Q: The target is the ribbon-helix-helix protein CopG domain-containing protein from unclassified Bicaudaviridae.

Target sequence: MGKRIVSFRIERSAIELIDLKNQNRSSVIRDAINYLIQEGITNDDILKIALSIPIDEKKQASVKIDEETLDRLKQIAEENNIQVSELIRIAIWKLLLKEGAVSFAN

Starting binder: SEEERNEKLRKEAYKLLKEVEELMKKSGAYDENLLKMLRQFIDSAKSDDDFEHAEFILIFMINKLRKKQ

Modelled complex:
């Protein structure tokens, strides 16, 4: 069972919000990915999340995930006509927005 | 130059926005407020990251609206 490093770009503000959780950054990102896979996501959900992402500078990031998880992300990304890197970004914002208590007014 | 690059990206985004508008009209899902918001987003874009986000939303909407046709 292999693991893969996946690169993506994400808003600086998302990284800042993740860091406020006082948890390992990569663990939070993996949690977001697993949450998206577990719950599923629709085209309408993706659009709603994308419209809620604040304008901000993007930073390069990466996450190590097992091949099984990456294969599932690829399937979901293909079903929704987006890149895996974009789906990871959507997964992160889905988690951050669900946590509502972190409201963007902070 | 950066200004020339930004104007090329802005023109491409406007073309995508026009495609979104046309598809909204065809599908009966015309949303003037959303189109205005997206136009303001494109008008104010200043960096590759801004245009990348705008294009992501616009291309995603085009694909979504085309499936309704």
């Amino acid at each position: 069972m292999g693991k893969r490093i996946v690169s993506f770009r994400i808003e600086r503000s998302a990284i800042e919000l993740i860091d406020l959780k006082n948890q390992n950054r990569s663990s939070v990102i993996r949690d977001a990915i697993n949450y998206l896979i577990q719950e599923g996501i629709t085209n309408d959900d993706i659009l709603k999340i994308a419209l809620s992402i604040p304008i901000d500078e993007k930073k390069q990031a990466s996450v190590k995930i097992d091949e099984e998880t990456l294969d599932r992300l690829k399937q979901i990304a293909e079903e929704n006509n987006i890149q895996v890197s974009e789906l990871i970004r959507i997964a992160i914002w889905k988690l951050l927005l669900k946590e509502g208590a972190v409201s963007f007014a902070n | 130059s950066e200004e020339e690059r930004n104007e090329k990206l802005r023109k491409e985004a406007y073309k995508l926005l026009k495609e979104v508008e046309e598809l909204m009209k065809k599908s009966g899902a015309y949303d003037e407020n959303l189109l205005k918001m997206l136009r303001q987003f494109i008008d104010s874009a200043k960096s590759d990251d801004d245009f990348e986000h705008a294009e992501f939303i616009l291309i995603f909407m085009i694909n979504k609206l085309r499936k309704k046709q």

A: All structures and binding effects here are computed, not measured.

Q: The first mutant changes binder Asp50, which grazes target Ile55, to Gln. What does that do to affinity?

A: Reduces it, in the prediction. Gln rests more fully against Ile55, so the contacts don't explain the loss.

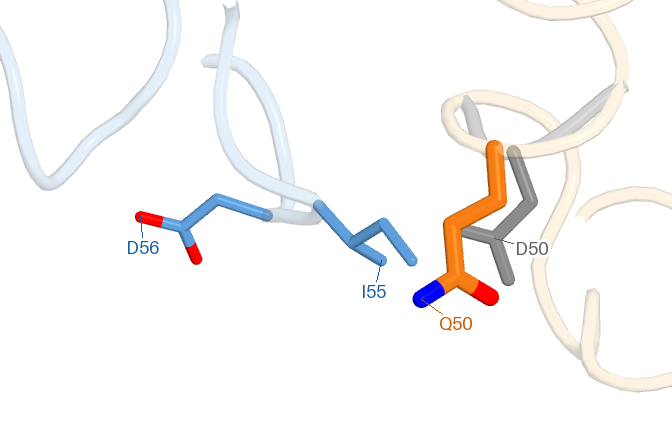
Asp50 to Gln near target Ile55 and Asp56, with the old side chain gray, the new orange and target residues blue. Here and below, any dashes link polar atoms that lie close in one sampled model; the discussion ignores those that don't recur across predictions.

Q: Binder Asp49 forms a salt bridge with target Arg9 and hydrogen-bonds to Lys58's backbone; binder Glu52 pairs with both side chains. Would Asp49 to His with Glu52 to Asp help or hurt?

A: Hurt badly, as modelled. His49 hydrogen-bonds to Arg9 and touches target Glu57 and Lys58, while Asp52 pairs only with Arg9. Weaker charge pairing and the lost backbone bond may be responsible.

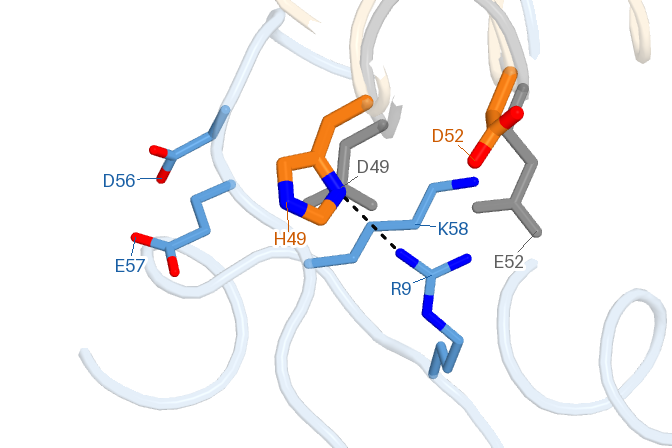
Asp49 to His and Glu52 to Asp near target Arg9 and Lys58.

Q: Binder Leu34 touches target Leu51. Binder His53 sits against target Ala50 and Ile53, hydrogen-bonding to Ala50's backbone and Arg89. Assume Leu34 to Ile and His53 to Val. Is binding predicted to drop?

A: Yes, steeply, with no reliable complex emerging. Valine cannot make histidine's side-chain hydrogen bonds, though either edit could contribute.

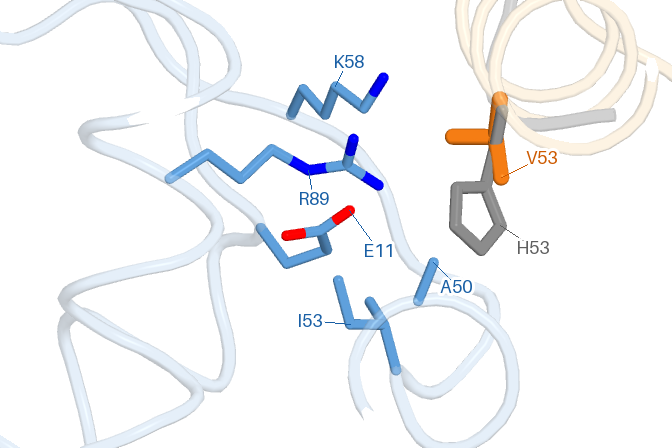
His53 to Val, overlaid on the parent's pose, near target Ala50, Ile53 and Arg89.

Q: Binder Phe60, in helix 3, lies against target Asn43, Ile46, Leu47 and Ile82. How would Phe60 to His change engagement?

A: It greatly weakens predicted engagement, leaving the placement uncertain. A smaller, polar ring probably suits this largely hydrophobic patch poorly.

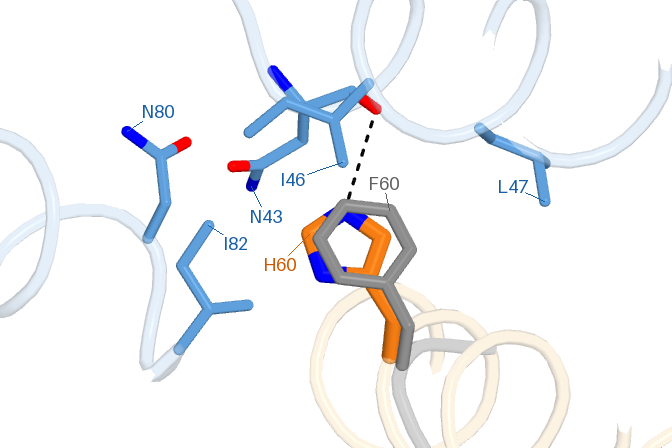
Phe60 to His near target Asn43, Ile46, Leu47 and Ile82.

Q: Binder Phe56 contacts target Ala50, Ile82, Glu86 and Ile90. What is the expected effect of Phe56 to Ile?

A: Much diminished binding is expected, without a dependable docking. Isoleucine is hydrophobic too, so the ring's reach and shape probably matter.

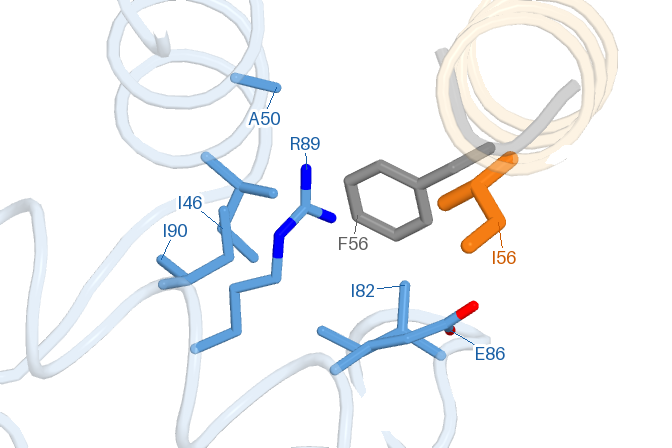
Phe56 to Ile, overlaid on the parent's pose, near target Ala50, Ile82, Glu86 and Ile90.

Q: What does changing that same Phe56 to Gly do to affinity, together with Asn63 to Leu, where the binder brushes target Asn81?

A: Predicted affinity falls sharply, and no convincing complex forms. Glycine likely vacates the ring's space and loosens the helix; the leucine's share is unknown.

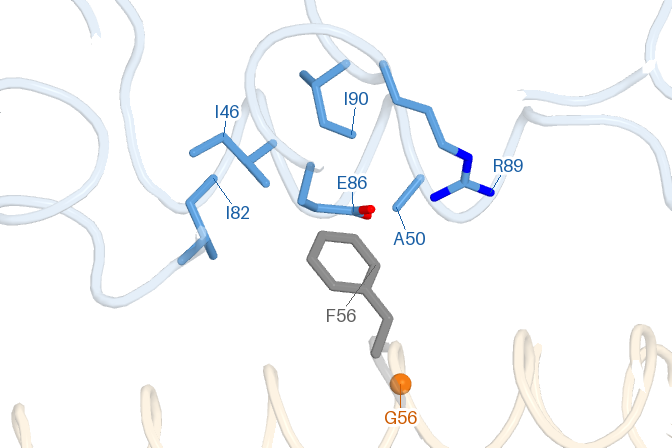
Phe56 to Gly near target Ala50, Ile82, Glu86 and Ile90.

Q: Returning to the binder acids facing target Arg9 and Lys58, would Asp49 to Leu with Glu52 to Lys help or hurt?

A: Hurt severely, by prediction, with no settled binding position. Removing both acids and adding a positive charge plausibly turns attraction into repulsion.

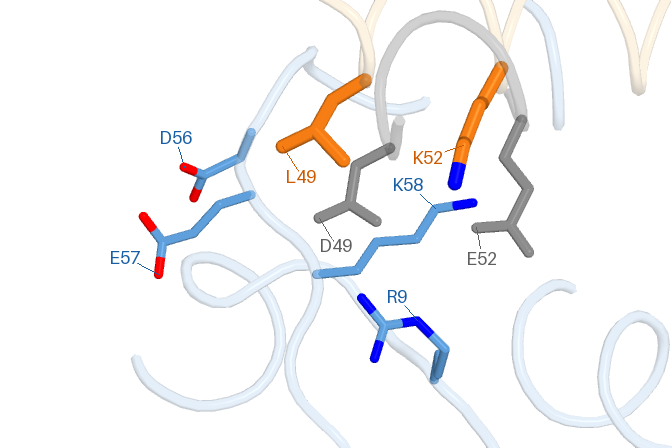
Asp49 to Leu and Glu52 to Lys near target Arg9 and Lys58.

Q: Assume Leu34 to Glu and Asp50 to Glu, at the binder's contacts with target Leu51 and Ile55 respectively. Is binding predicted to drop?

A: Yes. Glu50 leans on Ile55, but Glu34 leaves Leu51 and merely skims target Leu47, while binder Phe41 picks up Leu51. Putting a charge beside these leucines may be the cost, though neither edit is isolated.

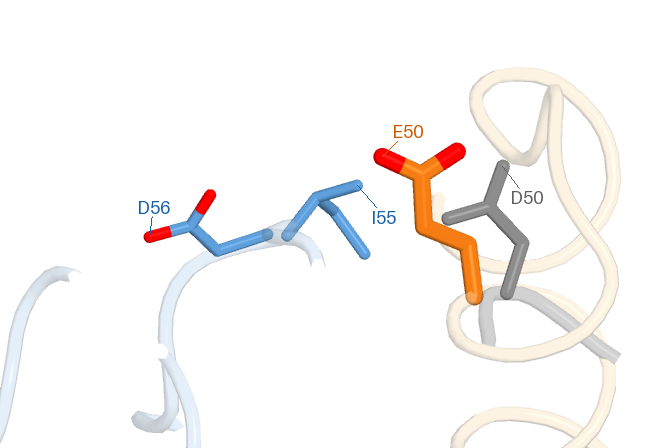
Asp50 to Glu near target Ile55 and Asp56.

Q: Binder Lys64 touches target Asn43 and forms a salt bridge with Asp44. How would Lys64 to Arg, plus Phe60 to His in the neighbouring hydrophobic patch, change engagement?

A: Modelled engagement is far weaker, with no trustworthy arrangement. His60 does this alone, so the mutant says little about arginine.

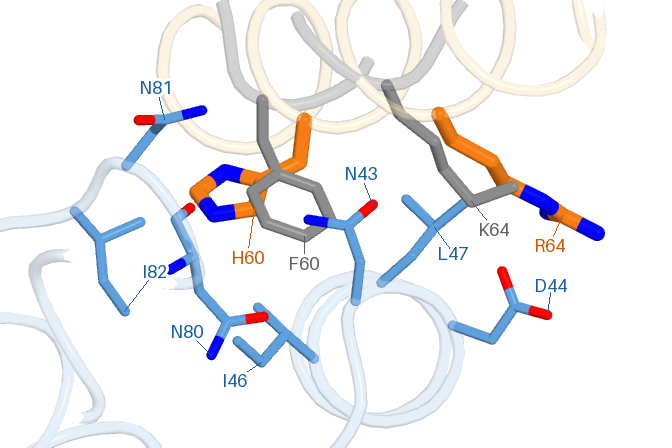
Phe60 to His and Lys64 to Arg near target Asn43, Asp44, Leu47 and Ile82.

Q: Binder Met37, in helix 2, just reaches target Leu51. What should be expected of Met37 to Gln?

A: Enhanced binding is expected, and this becomes the parent sequence. Gln touches Leu51 just as lightly, so the contacts offer no explanation.

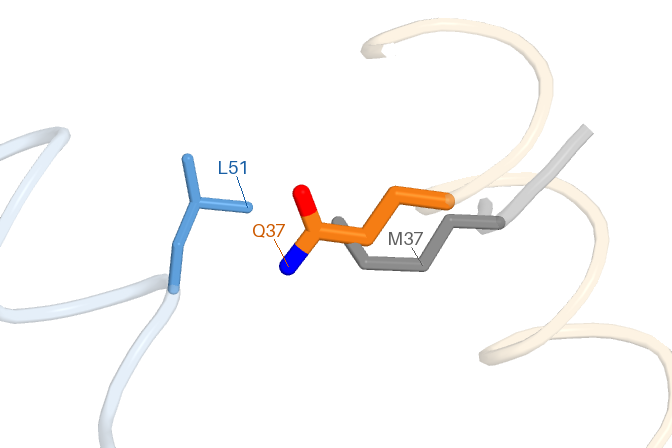
Met37 to Gln near target Leu51.

Q: Binder Ile57 nestles against target Ala50 and Leu51. What does Ile57 to Val do to affinity?

A: Reduces it, as computed. Valine only brushes those residues and target Leu47; being one carbon smaller, it probably fits more loosely.

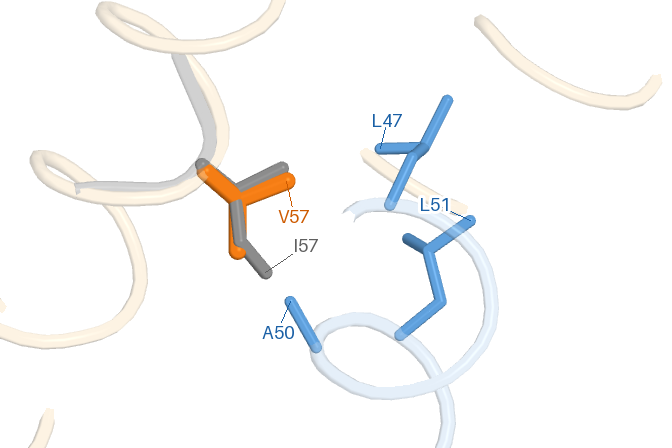
Ile57 to Val near target Leu47, Ala50 and Leu51.

Q: Binder Asp50 still grazes target Ile55. Would Asp50 to His help or hurt?

A: Help, in the prediction, and the parent sequence takes it up. Histidine lies against target Ile55 and Asp56. Its ring may fit this acidic loop better; simply losing the charge seems insufficient, given Gln's result.

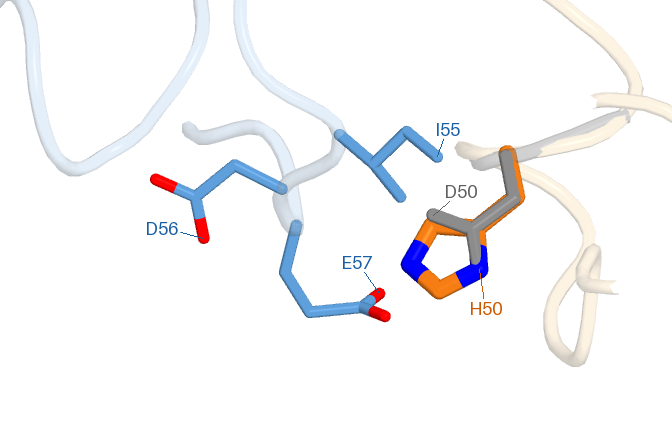
Asp50 to His near target Ile55, Asp56 and Glu57.

Q: Binder Leu38 lightly touches target Leu51, and binder Ile57 covers target Ala50 and Leu51. Assume Leu38 to Ile and Ile57 to Ala. Is binding predicted to drop?

A: Yes, heavily, and the docking becomes unreliable. Since even valine at 57 costs something, the smaller alanine is the likelier cause.

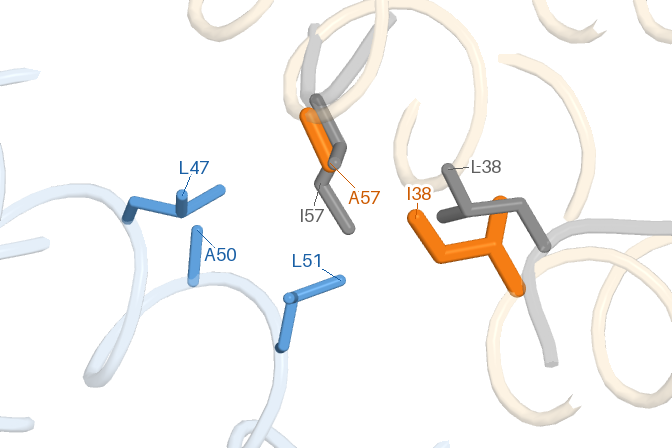
Ile57 to Ala and Leu38 to Ile near target Leu47, Ala50 and Leu51.

Q: Binder Phe60 still meets target Asn43, Ile46, Leu47 and Ile82. How would Phe60 to His change engagement in the current parent sequence?

A: It strongly weakens predicted engagement. Histidine keeps the first three and hydrogen-bonds to Asn43's backbone, but loses Ile82. Binder Phe56 gains target Ile46, while binder Lys64 stops packing against target Asp44. The hydrogen bond apparently cannot repay the lost hydrophobic fit.

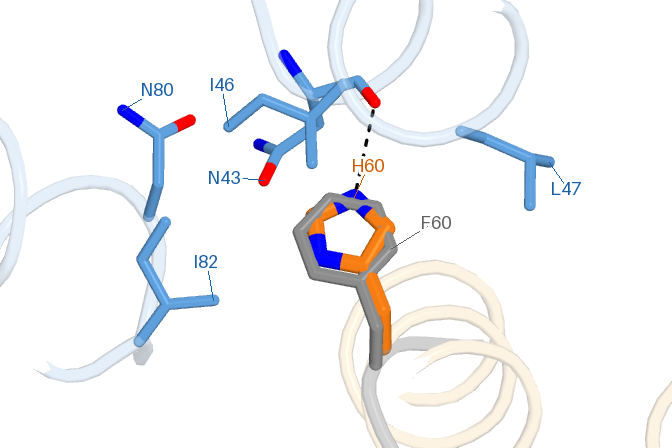
Phe60 to His near target Asn43, Ile46, Leu47 and Ile82.

Q: Binder Glu52 pairs with target Arg9 and Lys58, and binder Lys64 with target Asp44. What is the expected effect of Glu52 to Ala with Lys64 to Met?

A: Binding is expected to improve, and both edits join the parent sequence. Ala52 hardly reaches Lys58, while Met64 touches target Asn43, Asp44 and now Leu47. Binder Phe56 loses target Ile90, and binder Lys67 loses a hydrogen bond to target Glu79's backbone. Added hydrophobic contact may outweigh the salt bridges, which often contribute little when exposed to water, but the credit cannot be divided.

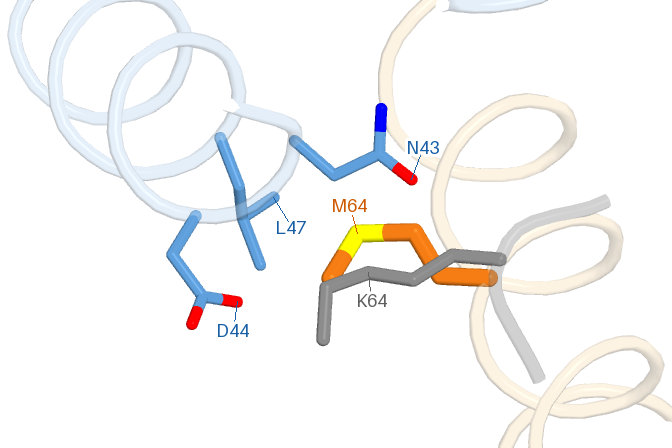
Lys64 to Met near target Asn43, Asp44 and Leu47.

Q: Binder Lys26, in helix 1, has no steady target contact, and binder Leu38 skims target Leu51. What do Lys26 to Ser and Leu38 to Ile do to affinity?

A: They leave predicted affinity about level, so the parent sequence stays. Ser26 remains uninvolved, Ile38 still skims Leu51, and binder Phe56 regains target Ile90. Both positions appear peripheral, which supports blaming Ala57 earlier.

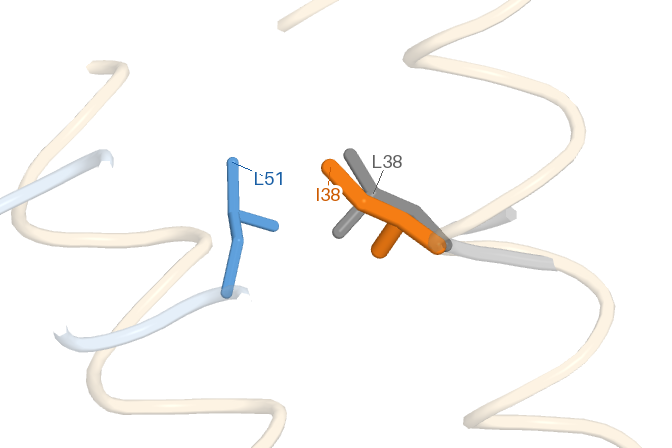
Leu38 to Ile near target Leu51.

Q: Binder Phe56 touches target Ala50, Ile82 and Glu86, while binder Phe60 fills the patch around target Ile46 and Leu47. Would Phe56 to Gln with Phe60 to Ile help or hurt?

A: Hurt greatly, as modelled, with no credible complex. Removing both rings probably hollows out the hydrophobic centre of the interface.

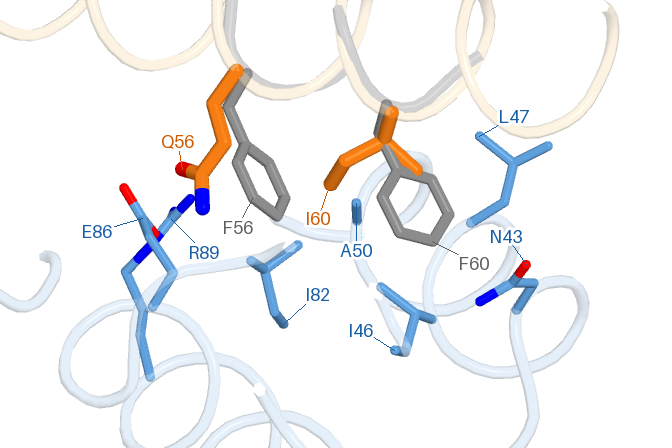
Phe56 to Gln and Phe60 to Ile, overlaid on the parent's pose, near target Ile46, Leu47, Ala50 and Ile82.

Q: Which design comes out best overall?

A: The one carrying Met37 to Gln, Asp50 to His, Glu52 to Ala and Lys64 to Met. It is predicted to bind far better than the start, with a confidently modelled interface in which binder Ser47 and His50 also hydrogen-bond to target Glu57.

Final binder: SEEERNEKLRKEAYKLLKEVEELMKKSGAYDENLLKQLRQFIDSAKSDDHFAHAEFILIFMINMLRKKQ

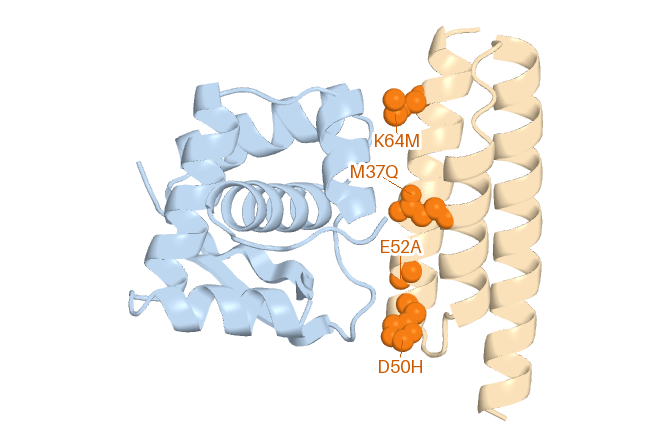
The final complex, target pale blue and binder pale orange, with side chains that differ from the start as orange spheres.

Q: What does this target want from a binder?

A: The predictions favor a hydrophobic face on helix 3: phenylalanines at binder positions 56 and 60 around target Ile82, and a full-sized Ile57 against target Ala50 and Leu51. They also favor His50 by the target's acidic loop and Gln37 in helix 2.

Paired edits give less certain support for keeping binder Asp49 at target Arg9 and Lys58, His53 for hydrogen bonding and Leu34 against target Leu51, and for Met64 combined with Ala52. The salt bridges from binder positions 52 and 64 appear dispensable.

The predictions argue against smaller or more polar replacements for either phenylalanine, trimming Ile57, and stripping both acids opposite target Arg9 and Lys58 while adding a positive charge.